Scientist: The target is a cupredoxin family copper-binding protein from Rhodobacterales, possibly a single domain of it.

Target: MTTRRAFLAQSALGAAALAGLPRAAFAAGHQVTIQDFAFSPADLTVAAGDTVTFTNNDGAPHTATADGGAFDSGRMTRGMMSAITFETPGTYPYHCDFHPNMTGTITVT

Starting antibody Fv: VH: QVQLVQSGAEVKKPGESVKVSCKASGYTSSDYDMHWVRQAPGQGLEWMGWIFVDDLFPQYNEKFKGRVTITADKSTSTAYMELSSLRSEDTAVYYCARGGSHLGYWGQGTTVTVSS VL: DIQMTQSPSSLSASVGDRVTITCKASQNIRYWLAWYQQKPGKAPKLLISSASRLQSGVPSRFSGSGSGTDFTLTISSLQPEDFATYFCQQYFDLSFTFGQGTKVEIK

This is the structural model for those sequences.
């Protein structure tokens, strides 16, 4: 069964007078396009808290599955999207489970 | 239980075509693909192609360049493999198999004999 | 295409023997390798995926190891029902190439 992750709601950006409160900001939206059996960009650097949206433009189904198990988009058929929010800094190599030679890396700073 | 039941044995002449069917039952339809693999007598296994049944999207082994066609009918849960321009070296048992990238469920096999 | 070369092509063994079959890929396939068992007149049966992941219902005497280009299937103590032909298969790329098989025969 293919699992979809819900897209995180944006937070309002405001000028807060109180130092130390979490600043509500729009998470940066990053796109990884799957086309011609490749992730584009294959190597992507994001900040902790950012969301990456994977979009499948191929007719074949694909996944974005972390090699170490940290995330899995599930099965994405033609035109489907999966949004994944990255909270923990680190390097996350990943692949397509159907086509394991399709690889990419998300680096979270 | 997942079951894959294939059509019966075929005897063909060189130059003809063969179409083998594979009916699937006992599975959830949303998470399957169907592969076709053949095995010549006394030989190893050769992957021919697959189809993602929900998308009706086939992918083929380049070796069969234009001779293989893989299709599916979602309403009958049946996949088909057609091999055209048959040669004697196409004599083999043809299997359908199901799974992601590794093949956990196999049909019983269909023997195709190509003889002059 | 990624070529998969098995060794040996056949072997003779007795019940209780430790059997080792190797599979070599022509390029790095990481761990995207499966092992199958096939008995005469039957479809292949999946034993191991991801180089070392034993499938449900497969006896624990079967094990797989290796990564990159060199892989091994081991049967720790051969049983009468293990006389069969064994195949490796890479599923790293879309060629889905099988090894040519290793026939395990009774000595």
């Amino acid at each position: 069964m293919t699992t979809r992750r819900a897209f995180l709601a944006q937070s309002a950006l405001g000028a807060a007078a109180l130092a130390g409160l979490p600043r509500a900001a729009f998470a940066a939206g990053h796109q990884v396009t799957i086309q011609d059996f490749a992730f584009s960009p294959a190597d992507l650097t994001v900040a902790a808290g950012d969301t990456v949206t994977f979009t499948n433009n191929d007719g074949a189904p694909h996944t974005a599955t972390a090699d170490g198990g940290a995330f899995d988009s599930g099965r994405m058929t033609r035109g489907m999207m999966s949004a994944i929010t990255f909270e923990t800094p680190g390097t996350y190599p990943y692949h397509c489970d159907f086509h394991p030679n399709m690889t990419g890396t998300i680096t979270v700073t | 239980q997942v079951q894959l039941v294939q059509s019966g044995a075929e005897v063909k002449k060189p130059g003809e075509s063969v179409k083998v069917s594979c009916k699937a039952s006992g599975y959830t339809s949303s998470d399957y693909d169907m592969h076709w693999v053949r095995q010549a007598p006394g030989q190893g296994l050769e992957w021919m192609g697959w189809i993602f049944v929900d998308d009706l999207f086939p992918q083929y082994n380049e070796k069969f360049k234009g001779r293989v066609t893989i299709t599916a009918d979602k309403s009958t849960s049946t996949a088909y493999m057609e091999l055209s321009s048959l040669r004697s070296e196409d004599t083999a048992v043809y299997y359908c198999a199901r799974g992601g990238s590794h093949l956990g469920y196999w049909g019983q096999g269909t023997t195709v004999t190509v003889s002059s | 295409d990624i070529q998969m070369t098995q060794s040996p092509s056949s072997l003779s063994a007795s019940v209780g023997d430790r059997v080792t079959i190797t599979c070599k890929a022509s390029q790095n396939i990481r761990y995207w390798l499966a092992w199958y068992q096939q008995k005469p007149g039957k479809a292949p049966k999946l034993l191991i995926s991801s180089a070392s992941r034993l499938q449900s219902g497969v006896p624990s005497r079967f094990s797989g190891s290796g990564s990159g280009t060199d892989f091994t299937l081991t049967i720790s103590s051969l049983q009468p029902e293990d006389f069969a032909t064994y195949f490796c298969q890479q599923y790293f790329d879309l060629s889905f190439t099988f090894g040519q098989g290793t026939k395990v025969e009774i000595k």

Where is the site?

Colleague: Mostly on loops, spanning Phe37, Gly59 to Pro61, Asp67, Arg75, Thr77 and the stretch from His95 to Asn101. Numbering is sequential along each chain; H: and L: mark the antibody's heavy and light chains, and unprefixed residues are the target's. All structures and binding effects are predictions from modelled interfaces, not measurements.

Scientist: The first trial is H:Q59M/L:F92M. H:Gln59 touches Phe37 and hydrogen-bonds to His99, while L:Phe92 rests against Pro100 and Asn101. How does this change affinity?

Colleague: It probably lowers it. The complex cannot be modelled reliably. Methionine offers neither glutamine's amide nor a flat ring, and either loss could matter.

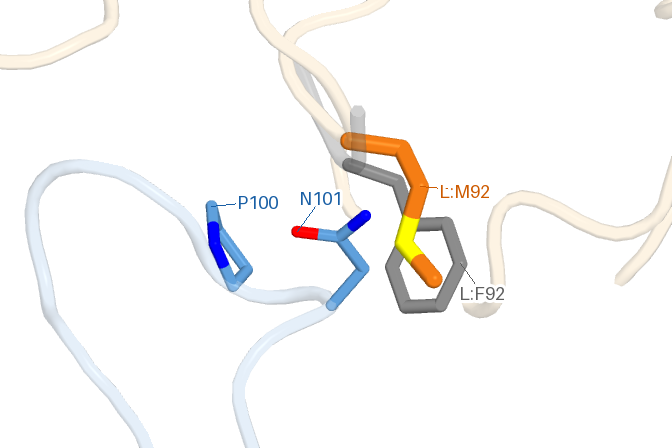
L:F92M beside Pro100 and Asn101, with old side chains gray, new ones orange and target residues blue. Here and below, any dashes link polar atoms that lie close in one sampled model; the text goes by what most predictions agree on, which may be fewer bonds.

Scientist: H:Tyr32 grazes Arg75, and H:Phe52 lies against Pro61 and Phe98. Should I expect H:Y32F/H:F52S to boost binding?

Colleague: No, expect a steep decline. No dependable arrangement emerges. Serine probably leaves a gap between those nonpolar target rings, though the other replacement may contribute.

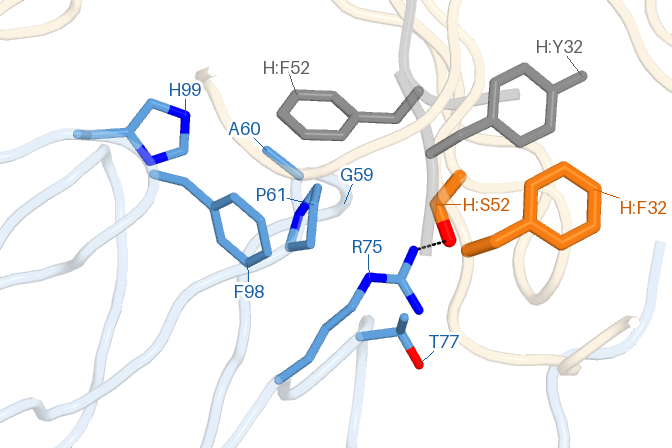
H:Y32F/H:F52S near Pro61, Arg75 and Phe98.

Scientist: H:Leu56 has no lasting contact, and H:Phe57 covers Gly59 and Ala60. Would H:L56G/H:F57Y impair recognition?

Colleague: Yes, recognition is predicted to suffer. The binder's placement becomes uncertain. Glycine might loosen CDR-H2, but this pair cannot separate the effects.

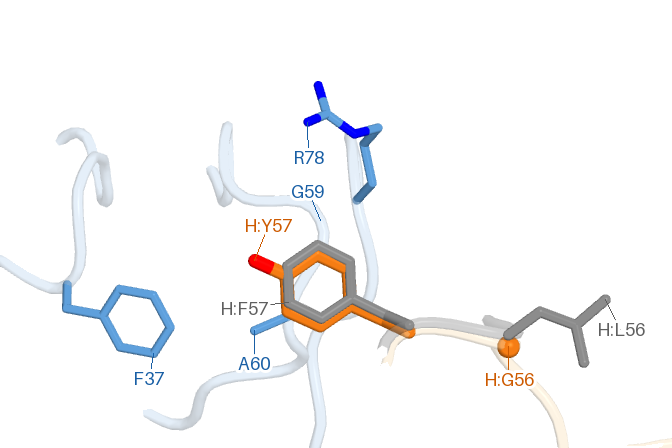
H:L56G/H:F57Y near Phe37, Gly59 and Ala60.

Scientist: H:F57S/L:L94Q alters that same ring over Gly59 and Ala60, plus a leucine brushing His99. What happens to affinity?

Colleague: It probably falls sharply. There is no trustworthy pose. Glycine and alanine leave a shallow surface that a ring can cover and serine presumably cannot.

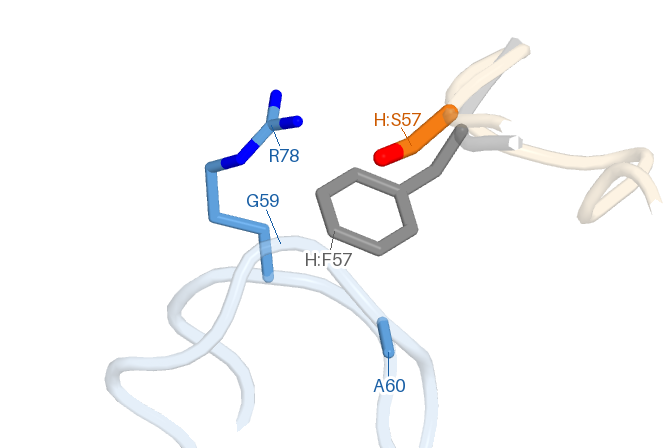
H:F57S overlaid on the earlier pose, by Gly59 and Ala60.

Scientist: L:Leu94 only skims His99, and L:Phe96 has no consistent target contact. Should L:L94T/L:F96L boost binding?

Colleague: No, expect a decline. The docking is uncertain, and the sparse original contacts don't explain why. These residues may support CDR-L3's shape.

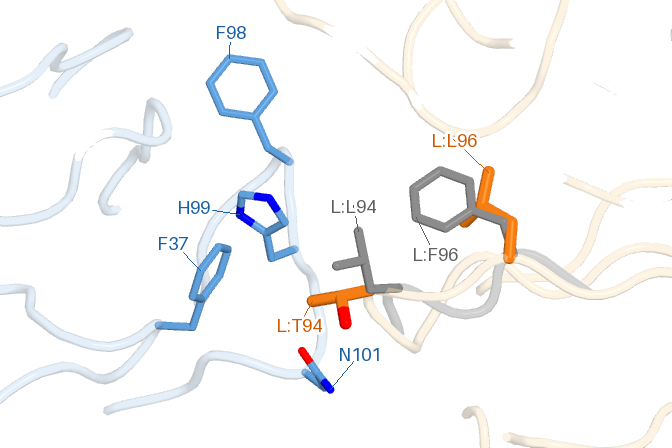
L:L94T/L:F96L near Phe98, His99 and Asn101.

Scientist: H:Asp55 touches Thr77, and H:Phe57 still covers Gly59 and Ala60. Suppose I say H:D55E/H:F57Y would impair recognition. True?

Colleague: Not true; predicted recognition improves greatly, making this the best design so far. H:Glu55 keeps Thr77, reaches Pro61 and forms a salt bridge with Arg75, as does H:Asp33 now. H:Tyr57 keeps the old ring's contacts. Glutamate's extra reach is a plausible cause, although neither replacement is isolated.

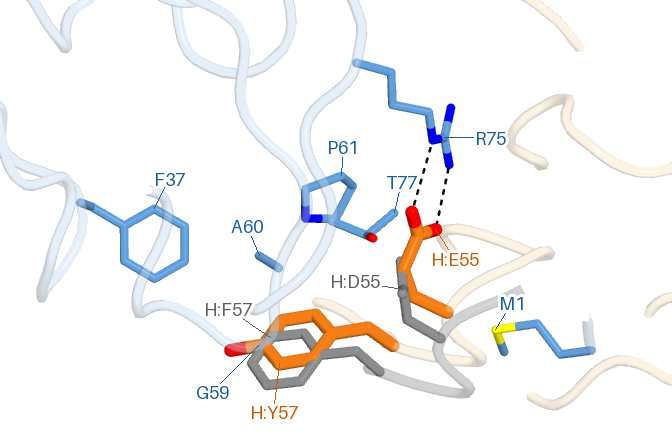
H:D55E/H:F57Y with Gly59, Ala60, Pro61, Arg75 and Thr77.

Scientist: Building on that, H:Y57R/L:Y31L replaces the tyrosine over Gly59 and Ala60 and another that just reaches Asp67. How does affinity respond?

Colleague: It probably drops a long way. No convincing complex forms in the model. Flexible, charged arginine may cover that flat patch poorly, though the light chain also loses a ring.

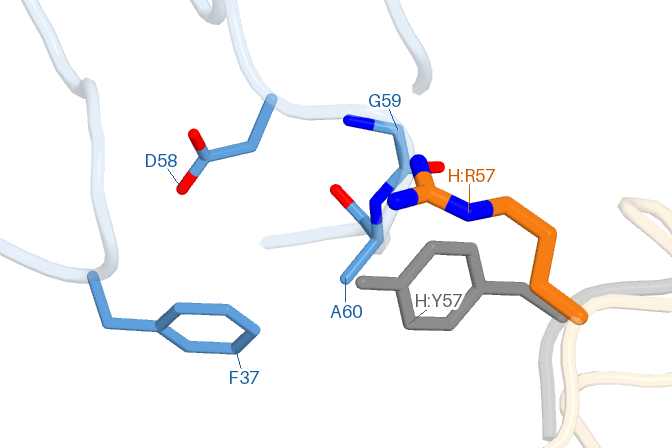
H:Y57R overlaid on the earlier pose, by Phe37, Gly59 and Ala60.

Scientist: L:Tyr91 lightly contacts Pro100, and L:Asp93 lightly contacts Asn101. Should I expect a boost from L:Y91H/L:D93P?

Colleague: No, expect a large decline. The pose is unresolved. Proline restricts the backbone and could disturb the neighboring L:Phe92, whose backbone hydrogen-bonds to that of Asn101.

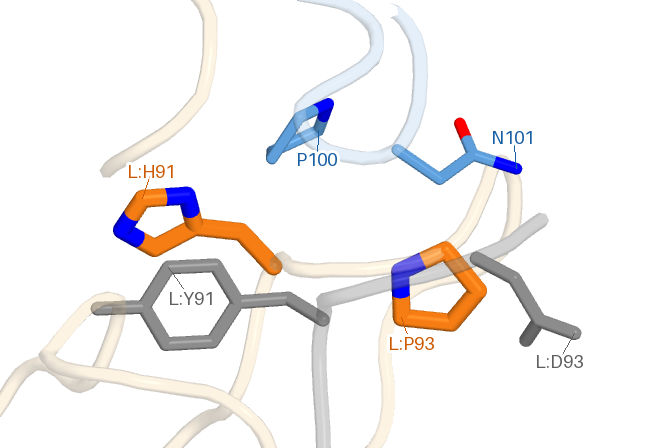
L:Y91H/L:D93P beside Pro100 and Asn101.

Scientist: H:Gly100 makes no stable contact, while L:Phe92 meets Pro100 and Asn101. Would H:G100I/L:F92Y impair recognition?

Colleague: No, recognition is predicted to improve, and both replacements join the best design so far. H:Ile100 now leans against Phe98, and L:Tyr92 preserves the packing and backbone hydrogen bond. Extra nonpolar burial from CDR-H3 may explain the gain, but tyrosine could share the credit.

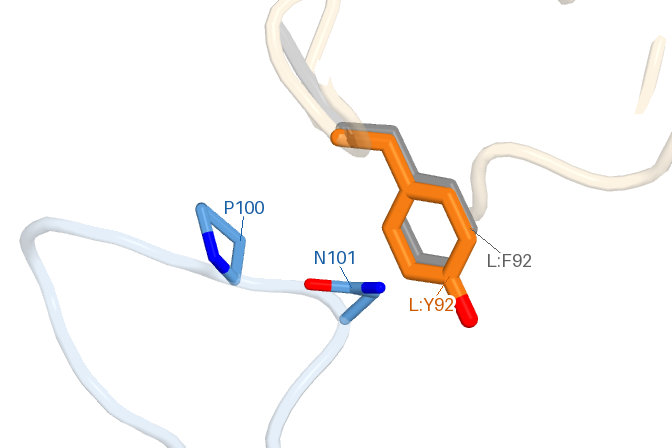
L:F92Y beside Pro100 and Asn101.

Scientist: H:Asp33 pairs with Arg75, and H:Gln59 engages Phe37 and His99. How does H:D33A/H:Q59W change affinity?

Colleague: It probably lowers it greatly. H:Ala33 loses the salt bridge, and H:Trp59 retains Phe37 without the His99 hydrogen bond. H:Trp50 and L:Leu94 pick up His99, but H:Phe52 loses it and L:Tyr92 loses Pro100. The shifted packing apparently cannot repay the lost polar bonds.

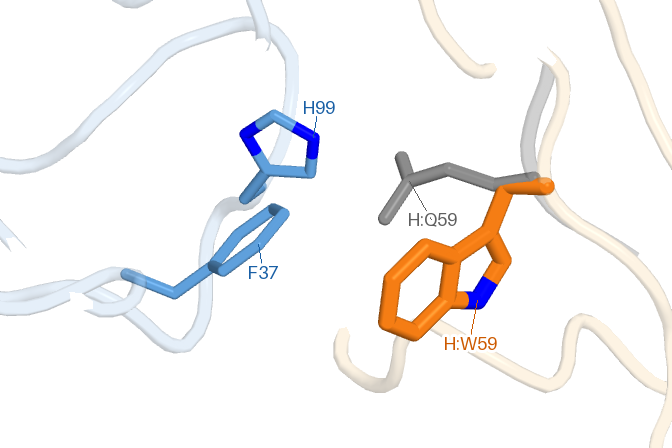
H:Q59W with Phe37 and His99.

Scientist: H:Asp33 and H:Asp54 both form salt bridges with Arg75, which H:Asp54 also lies against. Should H:D33E/H:D54P boost binding?

Colleague: No, expect a severe decline. The model finds no secure placement. Proline removes a charge and may bend CDR-H2, while the longer H:Glu33 might fit poorly.

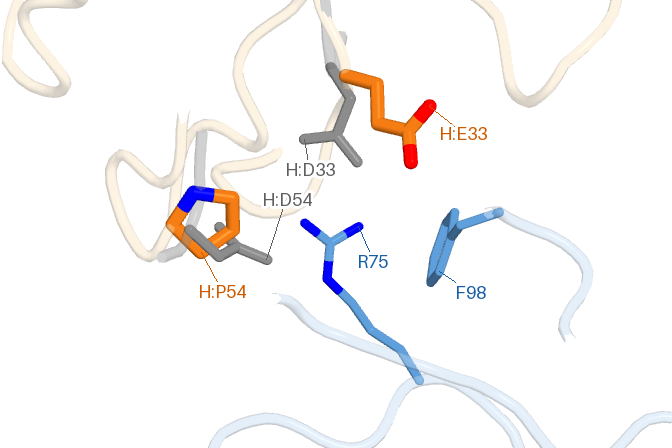
H:D33E/H:D54P overlaid on the earlier pose, near Arg75 and Phe98.

Scientist: H:D54E/L:D93Q changes that Arg75 partner again, along with an aspartate now touching and hydrogen-bonding to Asn101. It would impair recognition: true?

Colleague: Not true; predicted recognition improves, and this becomes the best design so far. H:Glu54 keeps the salt bridge but loses the packing, and L:Gln93 touches Asn101 without the hydrogen bond. The contacts don't explain this gain.

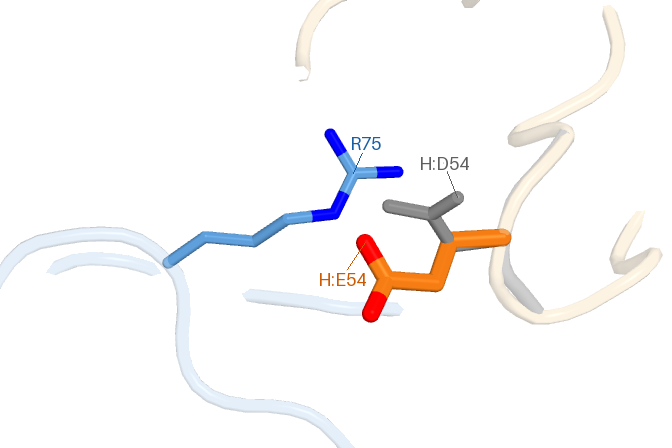
H:D54E beside Arg75.

Scientist: H:Gln59 still meets Phe37 and His99, and L:Phe96 now grazes Phe98. What does H:Q59D/L:F96Y do to affinity?

Colleague: It probably lowers it. L:Tyr96 gains a hydrogen bond to the Phe98 backbone, but H:Asp59 loses steady contact with the target. Aspartate may be too short to do glutamine's job.

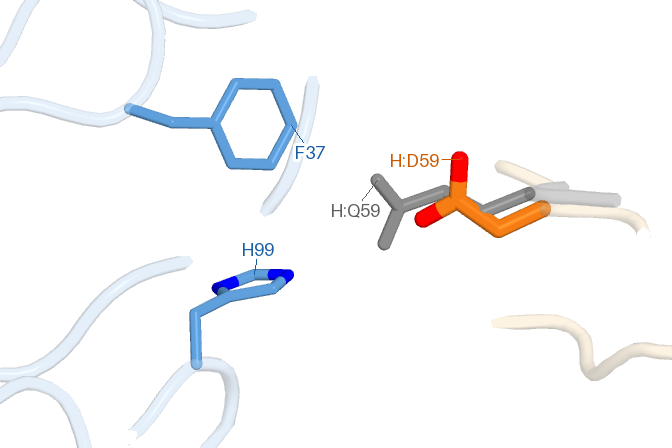
H:Q59D near Phe37 and His99.

Scientist: H:Tyr57 now spans Phe37, Gly59 and Ala60, and L:Arg30 forms a salt bridge with Asp67. Should I expect H:Y57H/L:R30H to boost binding?

Colleague: No, expect a decline. H:His57 keeps Gly59 and Ala60 but misses Phe37, and L:His30 disengages. Histidine is shorter than either original residue and mostly neutral, which could explain both losses.

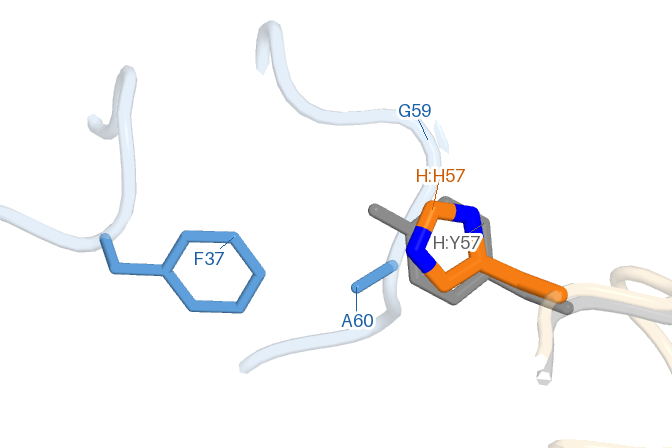
H:Y57H near Phe37, Gly59 and Ala60.

Scientist: H:Phe52 contacts Pro61, Phe98 and His99, with H:Tyr57 over Phe37, Gly59 and Ala60. Would H:F52H/H:Y57W impair recognition?

Colleague: Yes, the predicted impairment is large. H:His52 loses His99 and H:Trp57 loses Phe37, although H:Glu54 settles closer against Arg75. Ring shape and polarity seem to matter, beyond simply being aromatic.

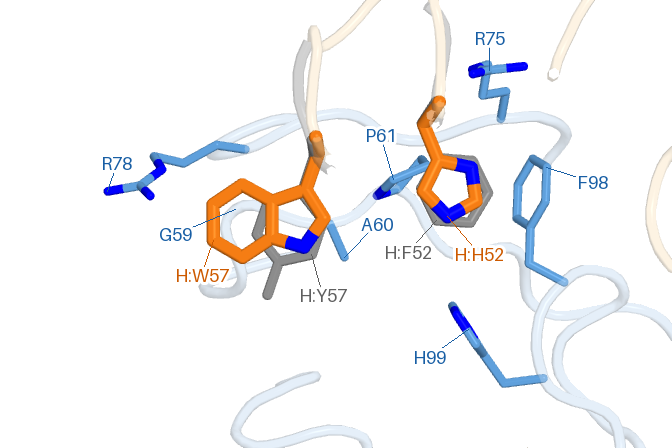
H:F52H/H:Y57W with Gly59, Ala60, Pro61, Phe98 and His99.

Scientist: H:Y57Q/H:I100T replaces the same tyrosine and the isoleucine now lying against Asp97 and Phe98. How does affinity change?

Colleague: It probably falls. H:Gln57 retains only Gly59, and H:Thr100 only Phe98. These smaller, polar side chains likely bury less surface.

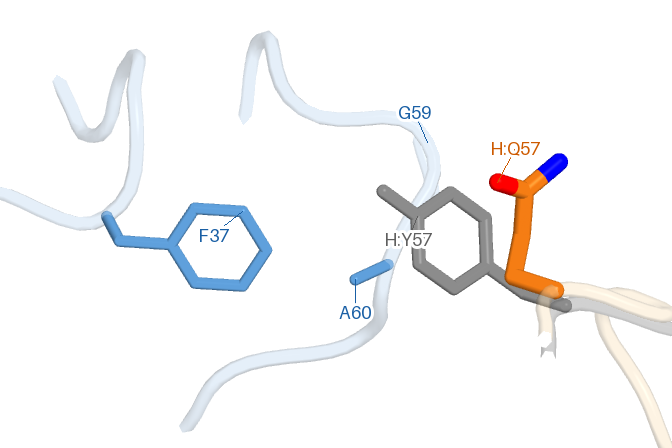
H:Y57Q near Phe37, Gly59 and Ala60.

Scientist: Which design is best overall?

Colleague: The one carrying H:D54E/H:D55E/H:F57Y/H:G100I/L:F92Y/L:D93Q. Its interface is confidently modelled, and its predicted binding is far better than at the start.

Final sequence: VH: QVQLVQSGAEVKKPGESVKVSCKASGYTSSDYDMHWVRQAPGQGLEWMGWIFVEELYPQYNEKFKGRVTITADKSTSTAYMELSSLRSEDTAVYYCARGISHLGYWGQGTTVTVSS VL: DIQMTQSPSSLSASVGDRVTITCKASQNIRYWLAWYQQKPGKAPKLLISSASRLQSGVPSRFSGSGSGTDFTLTISSLQPEDFATYFCQQYYQLSFTFGQGTKVEIK

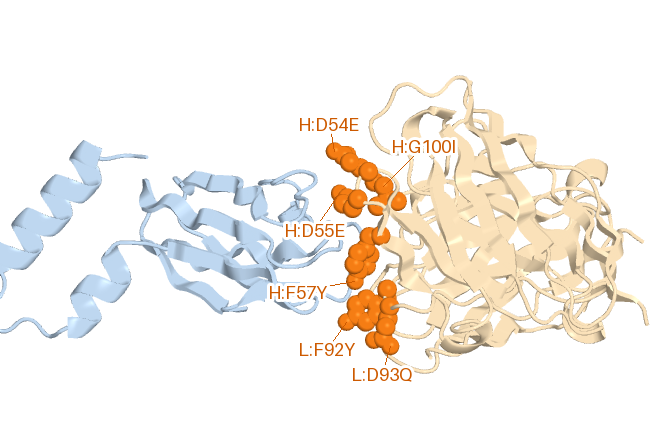
The final complex, with the target pale blue, the binder pale orange and changed side chains as orange spheres.

Scientist: So what does this target want from a binder?

Colleague: The predictions favor acidic side chains around Arg75, namely H:Asp33, H:Glu54 and H:Glu55, and a long positive one, L:Arg30, opposite Asp67. They favor nonpolar bulk around Phe98 from H:Trp50, H:Phe52 and H:Ile100. H:Tyr57 covers Phe37, Gly59 and Ala60, while H:Gln59 supplies an amide for His99. On the light chain, the rings of L:Trp32 and L:Tyr92 meet Pro100, and L:Tyr92 and L:Gln93 hold Asn101.

Because replacements come in pairs, individual blame is uncertain. Still, the predictions argue against removing those charges, replacing H:Gln59, putting proline at H:54 or L:93, or exchanging H:Phe52 and H:Tyr57 for smaller, charged or differently shaped side chains.